# Side-chain choices in an antibody against a Phenylobacterium monooxygenase

The starting design is an antibody Fv that lies across two largely helical stretches of its target, an antibiotic biosynthesis monooxygenase from Phenylobacterium. All structures and binding effects here are computed rather than measured, and they may be mistaken.

Target sequence: MYVITRRFQSMSSVAEAAARAEAGLAPMLVAATGFKGYHIIDAGGGVGLSVTMFETREDADRVKDRALDWIRQNLSDLYQGEPEVTAGEVIYSARPETMGGREASSVQTEARPH

Starting design: VH: EVQLEQSGAELMKPGASVKISCKATGYTFTDAAIEWIKQRPGHSLEWIGEIQLESGNLYYNEKVKGKVTFTADASSNTAYMQLSSLTSEDSAVYYCARTGRAESYWGQGTTLTVSS VL: DIELTQSPATLSVTPGDSVSLSCRASQSISSGLHWYQQKSHESPRLLIKYASTLASGIPSRFSGSGSGTDFTLSINSVETEDFGVYFCQQVYLWPKTFGGGTKLDIK

Predicted starting complex, target first:
């Protein structure tokens, strides 16, 4: 499993960003091969986080540019600067219904040039 | 202020090609996508697609695949839409627009007439 | 493609009246709907984004509501400058699509 996090700063409304994403970004992600989950987090203090999960890195790579284009085009009035992107393989995972798997989160912090 | 200035009206024959320009002023050209919209008399507006100028990615309505090509020249802040193999169905007003942000800006439109 | 059906096709009113324009989607589009105004010989102008968010510079007499398949544009106390054609656009799935328009005419 591969996870992409995006951190947005100086957000005027994380709730508005989430509403827009539900209405225009989520359909593209949900339809993508290997999609596993999408979460938007209000972290407070004008900080929003998104977590996008795919089966593989290759699955994520097929959609990442279009997703970033959408974010810039549709959400840039709601935040300042470029989002900080961190992505990596899950190397451990624990869930209420799943025990005994050896997957745990692995995260690399990257500045993503565009 | 943001302005999108389109090239002038075109009168073309069937089978020809035409290139419509959209010059952007008043903002950093690569900060926003340029979308293209068709409006035929008596028909609704039709989204043709967009060019994302920062990434260079092109997004087309499937219905216009093979008909339309988007390009841009960052040195002149100009986006282009080329239509090929023209038919009477291509006669319309074509708009470029910068949308999807706090403010929406549209070009004045370019009238294309295709007749024999 | 997602089809948008606007009704009525034409609506005749006197300045000062309040009106509602309908847009119905062929499937759920969440709040992924924009409203545009187009006056004669002009480019479209964005009024409402994402069903209910007023666009920059648009008078507060305009408002939008709805989610899913049924959407409404409301104009509280129509002014003479409001006459023209109104289009809805869905931005939920590609290709983005437009409704057929509602013409707002003076009575």

Residues are numbered sequentially along each chain, not by an antibody numbering scheme. The heavy chain covers target D69, R72, Q73 and S76, with several hydrogen bonds converging on D69. The light chain rests mainly on target R20, A23 and P27 and reaches across to R66, N74 and D77. Each new design is made from, and compared with, the best one so far, called the template.

## CDR-H2 and the neighboring light-chain loops

The first design combines heavy-chain Q52R with light-chain S31L. The glutamine packs against target D69, while the serine only grazes A19 and A23. With these substitutions, affinity will probably fall sharply. No reliable bound arrangement emerges. Arginine might pair with D69, but it also brings positive charge near target R72; either substitution could be responsible.

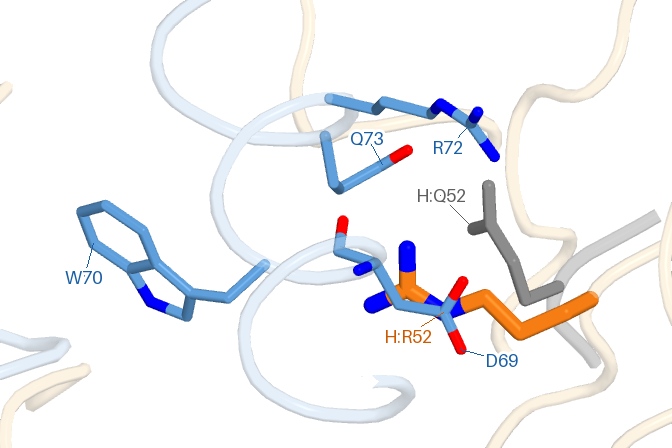
Heavy-chain Q52R laid onto the template's pose near target D69, W70, R72 and Q73, with the old side chain gray, the new one orange and target residues blue. The close-ups each come from a single predicted structure, whose polar contacts are dashed; the text goes by what most predictions agree on, which may be fewer bonds.

Heavy-chain Q52Y replaces the same glutamine, the one against target D69, with an aromatic residue. Set against the template, this variant is predicted to bind more tightly. Tyrosine packs on both D69 and Q73, probably because its broad ring can span side chains one helical turn apart. This design becomes the template.

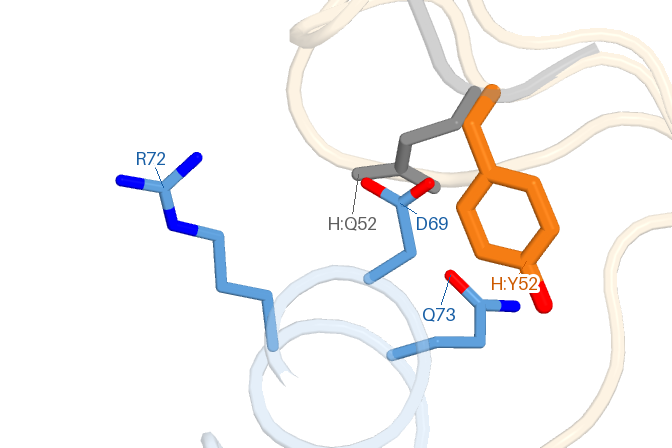
Heavy-chain Q52Y with target D69, R72 and Q73.

Light-chain Y50F and T53I both alter CDR-L2, where the tyrosine lies on target R20 and A23 and the threonine has no lasting contact. The pair is predicted to be beneficial for binding. Phenylalanine keeps the old contacts and adds packing on W70 and N74, while isoleucine reaches E16. Losing the hydroxyl may let the ring settle between the two helices, although the credit cannot be divided. Both substitutions are carried forward.

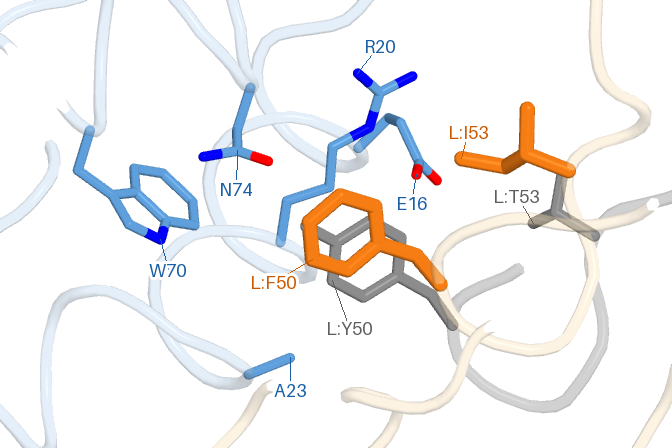
Light-chain Y50F and T53I with target E16, R20, A23, W70 and N74.

Light-chain G32V adds a branched side chain where glycine just brushes target A23. The variant is expected to associate much less readily than the template, and the model cannot place it with confidence. The glycine's faint contact may conceal a tight space, or the loop may need its backbone flexibility. The template stands.

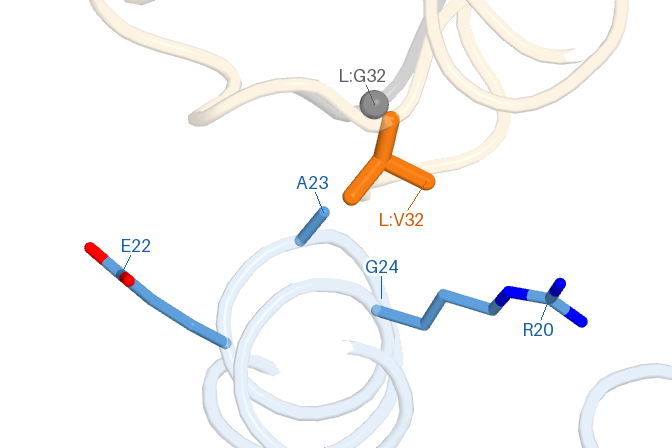
Light-chain G32V laid onto the template's pose near target R20, E22, A23 and G24.

## CDR-H3 and the surrounding contacts

The next design pairs heavy-chain G100W with light-chain A55M. This glycine scarcely meets target Q73, and the alanine has no steady contact. For this variant, predicted affinity improves greatly. Tryptophan packs on target R72 and S76, and neighboring heavy-chain R101 gains a hydrogen bond to the S76 backbone and packing on D77. Light-chain K49 loses its salt bridge to D77.

Methionine still makes no steady contact. The large indole covering unused surface is therefore the likelier explanation, though an indirect contribution from methionine remains possible. Both enter the template.

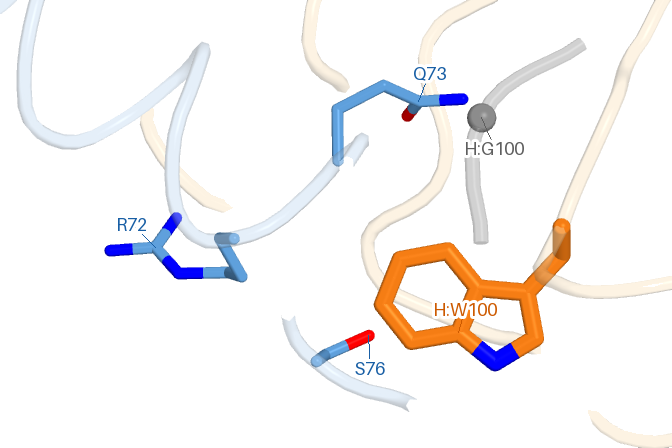
Heavy-chain G100W with target R72, Q73 and S76.

Heavy-chain S55Y and light-chain F50L change a serine that hydrogen bonds to target D69 and the ring that lies on R20, A23, W70 and N74. Predicted binding is far down relative to the template, with no dependable pose. Tyrosine may be too bulky for the polar cluster around D69, and leucine may fill the space between the helices less well than a flat ring. Their effects cannot be separated.

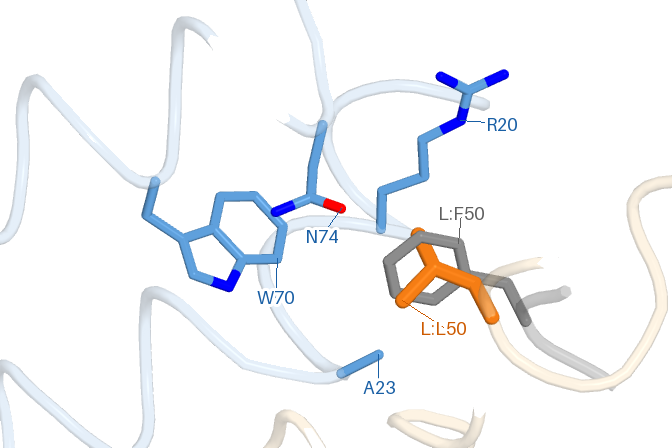
Light-chain F50L with target R20, A23, W70 and N74.

Heavy-chain R101Y comes with light-chain Y92I. The arginine hydrogen bonds to target S76 and packs on D77; the tyrosine covers A23 and P27. With this pair, affinity will probably drop steeply. The new heavy-chain tyrosine lies on target R20 and N74 instead, and the isoleucine touches G24 and P27.

Heavy-chain Y52 gains a hydrogen bond to target Q73, but heavy-chain A33 loses its backbone bond to that residue, and heavy-chain W100 leaves R72 and S76. These shifts suggest that the original side chains help hold the wider interface in register.

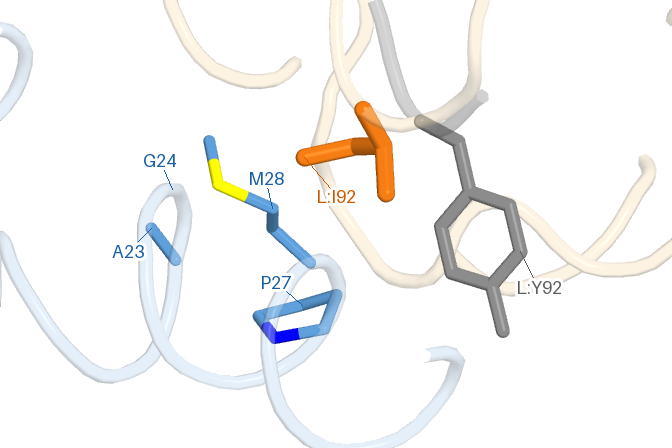
Light-chain Y92I, with the template laid onto the new pose, near target A23, G24, P27 and M28.

Light-chain S30D introduces a negative charge at a serine packed against target E22 and A23. Compared with the template, the variant is predicted to bind far more weakly, and no convincing complex forms in the model. Repulsion between the aspartate and E22 is a plausible cause.

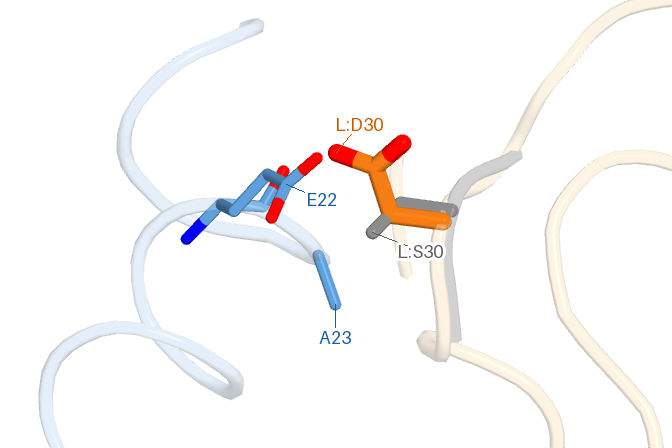
Light-chain S30D laid onto the template's pose beside target E22 and A23.

## CDR-L3 and CDR-H2

Heavy-chain Y52Q restores the original glutamine in place of the ring on target D69 and Q73. It accompanies light-chain Y92F, which removes the hydroxyl from the ring on A23 and P27. Together they are predicted to be strongly detrimental. Phenylalanine keeps the same partners, but glutamine packs only on D69. A template salt bridge between heavy-chain D31 and target R72 disappears, while light-chain K49 pairs with D77 again. Reduced packing at heavy-chain 52 fits the earlier single substitution, though the missing light-chain hydroxyl may also matter.

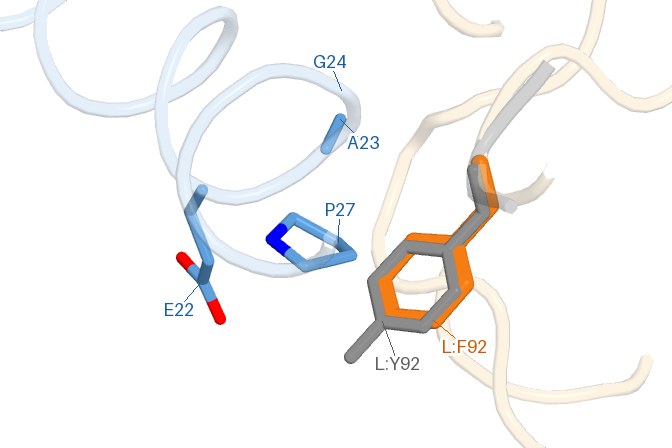
Light-chain Y92F with target E22, A23, G24 and P27.

Light-chain Y92F is next combined with light-chain W94D, altering the ring on target A23 and P27 and the tryptophan packed on R66. This variant is expected to associate far less readily than the template. Phenylalanine again retains its contacts, and aspartate forms a salt bridge with R66. Light-chain K49 and I53 engage target D77 and E16, respectively, but heavy-chain W100 loses its packing on S76 and heavy-chain R101 loses a hydrogen bond there.

An exposed charge pair may be a poor exchange for an indole lying against arginine. Because Y92F is never tested alone, its share remains unknown.

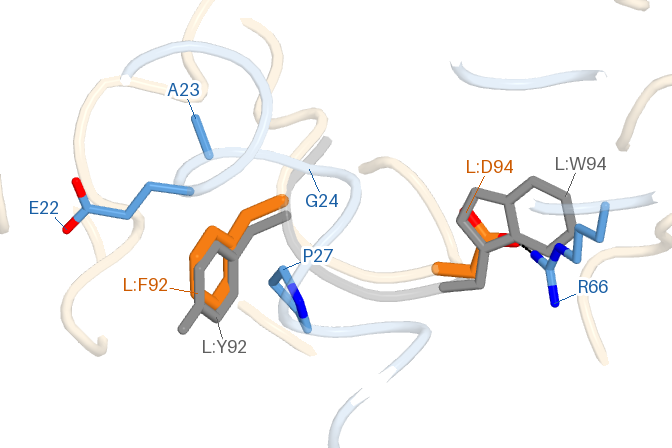
Light-chain Y92F and W94D with target E22, A23, G24, P27 and R66.

## The heavy chain along the D69 helix

Heavy-chain Y59A and W100Q remove aromatic side chains from either end of the heavy-chain footprint. The tyrosine packs on target R66 and D69 and hydrogen bonds to D69; the tryptophan covers R72 and S76. Computed affinity declines sharply, and the pose becomes uncertain. Alanine and glutamine presumably cannot replace so much contact surface, but the loss cannot be assigned to one site.

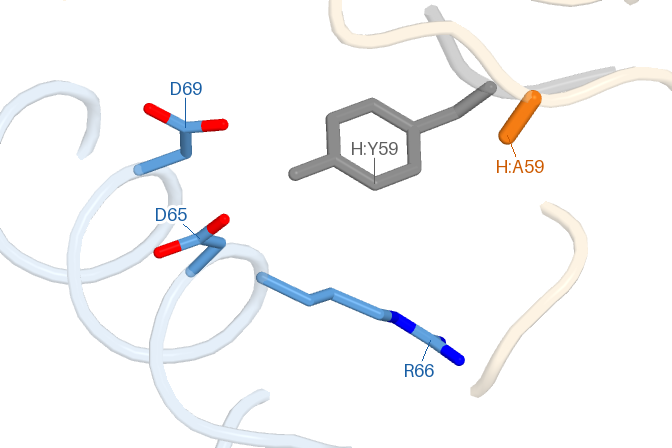
Heavy-chain Y59A laid onto the template's pose near target D65, R66 and D69.

Heavy-chain N57R replaces a hydrogen-bond partner of target D69, while light-chain S31L replaces the serine skimming A19 and A23. Modelled binding falls well below the template's. Arginine packs on D65 and forms salt bridges with D65 and D69, and light-chain K49 regains D77. Leucine still hardly touches the target.

The apparent cost lies elsewhere: heavy-chain Y52 loses its packing on target Q73, and heavy-chain S55 and R101 lose hydrogen bonds to D69 and S76, respectively. The long arginine may disturb a network that suits shorter polar residues, although leucine is not cleared.

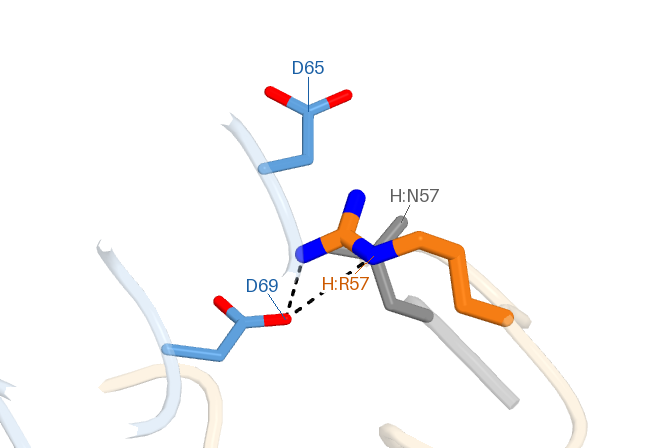
Heavy-chain N57R with target D65 and D69.

Heavy-chain Y52Q and W100Y change the rings on target D69 and Q73 and on R72 and S76. With both substitutions, affinity will probably decrease greatly. Glutamine here keeps both partners and even hydrogen bonds to Q73, but the new tyrosine only grazes Q73 and S76.

Heavy-chain D31 loses its salt bridge to target R72, heavy-chain R101 loses a hydrogen bond to S76, and heavy-chain E54 approaches the like-charged target E82. The light-chain K49 bridge to D77 returns. The added polar contacts seem insufficient to offset the smaller packing surfaces.

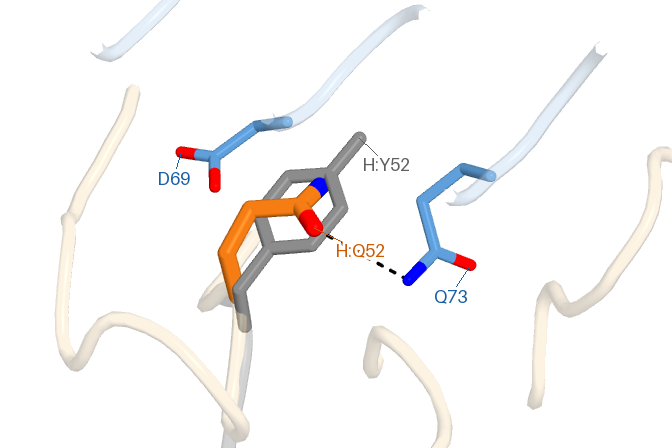
Heavy-chain Y52Q with target D69 and Q73.

## The light chain opposite A23

Light-chain G32N places a polar side chain at the glycine that brushes target A23. Relative to the template, the variant is predicted to bind much more weakly, with no well-defined placement. Since nonpolar valine fares similarly, limited room or a backbone requirement is a better explanation than polarity.

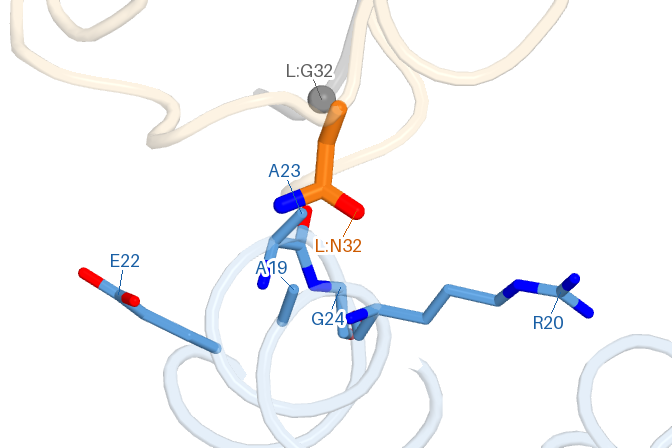
Light-chain G32N laid onto the template's pose near target A19, R20, E22, A23 and G24.

Heavy-chain W100Y and light-chain F50Y put tyrosines in place of the rings on target R72 and S76 and on R20, A23, W70 and N74. The pair is predicted to be detrimental, though less severely than the other rejected designs. Heavy-chain Y100 packs on S76 alone. Light-chain Y50 retains R20 and A23 and hydrogen bonds to N74, but no longer packs on W70 or N74.

Again, heavy-chain D31 loses target R72 and heavy-chain R101 loses a bond to S76, while light-chain K49 regains D77. Tyrosine appears to preserve only part of the packing at each site.

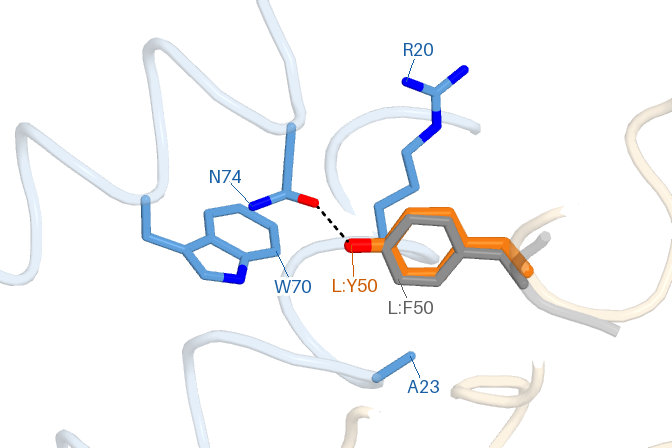
Light-chain F50Y with target R20, A23, W70 and N74.

## What the target asks of a binder

The best design carries heavy-chain Q52Y and G100W with light-chain Y50F, T53I and A55M. It is predicted to bind far better than the start, and its interface is modelled with confidence.

Final design: VH: EVQLEQSGAELMKPGASVKISCKATGYTFTDAAIEWIKQRPGHSLEWIGEIYLESGNLYYNEKVKGKVTFTADASSNTAYMQLSSLTSEDSAVYYCARTWRAESYWGQGTTLTVSS VL: DIELTQSPATLSVTPGDSVSLSCRASQSISSGLHWYQQKSHESPRLLIKFASILMSGIPSRFSGSGSGTDFTLSINSVETEDFGVYFCQQVYLWPKTFGGGTKLDIK

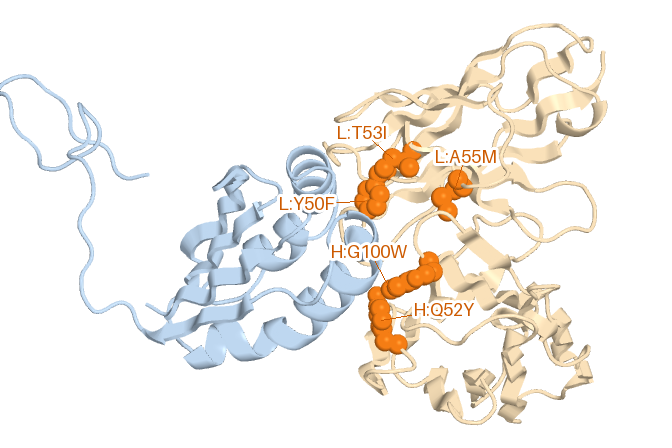
The whole final complex, with the target pale blue, the binder pale orange and side chains that differ from the start shown as orange spheres.

The predictions favor broad aromatic surfaces against this target's helices: heavy-chain Y52 across D69 and Q73, heavy-chain W100 on R72 and S76, and light-chain F50 between R20, A23, W70 and N74. They also support retaining heavy-chain Y59 and light-chain W94 on target R66, and light-chain Y92 on A23 and P27. Of these preferences, only that at heavy-chain 52 rests on a single substitution. Light-chain I53 and M55 have no steady contact in the final model, so their value is uncertain.

Around the rings, the favored arrangement keeps short polar heavy-chain S55 and N57 at target D69, heavy-chain backbone bonds to Q73, heavy-chain D31 at R72, and heavy-chain R101 at S76 and D77. The predictions argue against a side chain at light-chain 32, a negative charge at light-chain 30 beside target E22, and new salt bridges obtained at the expense of existing packing and hydrogen bonds.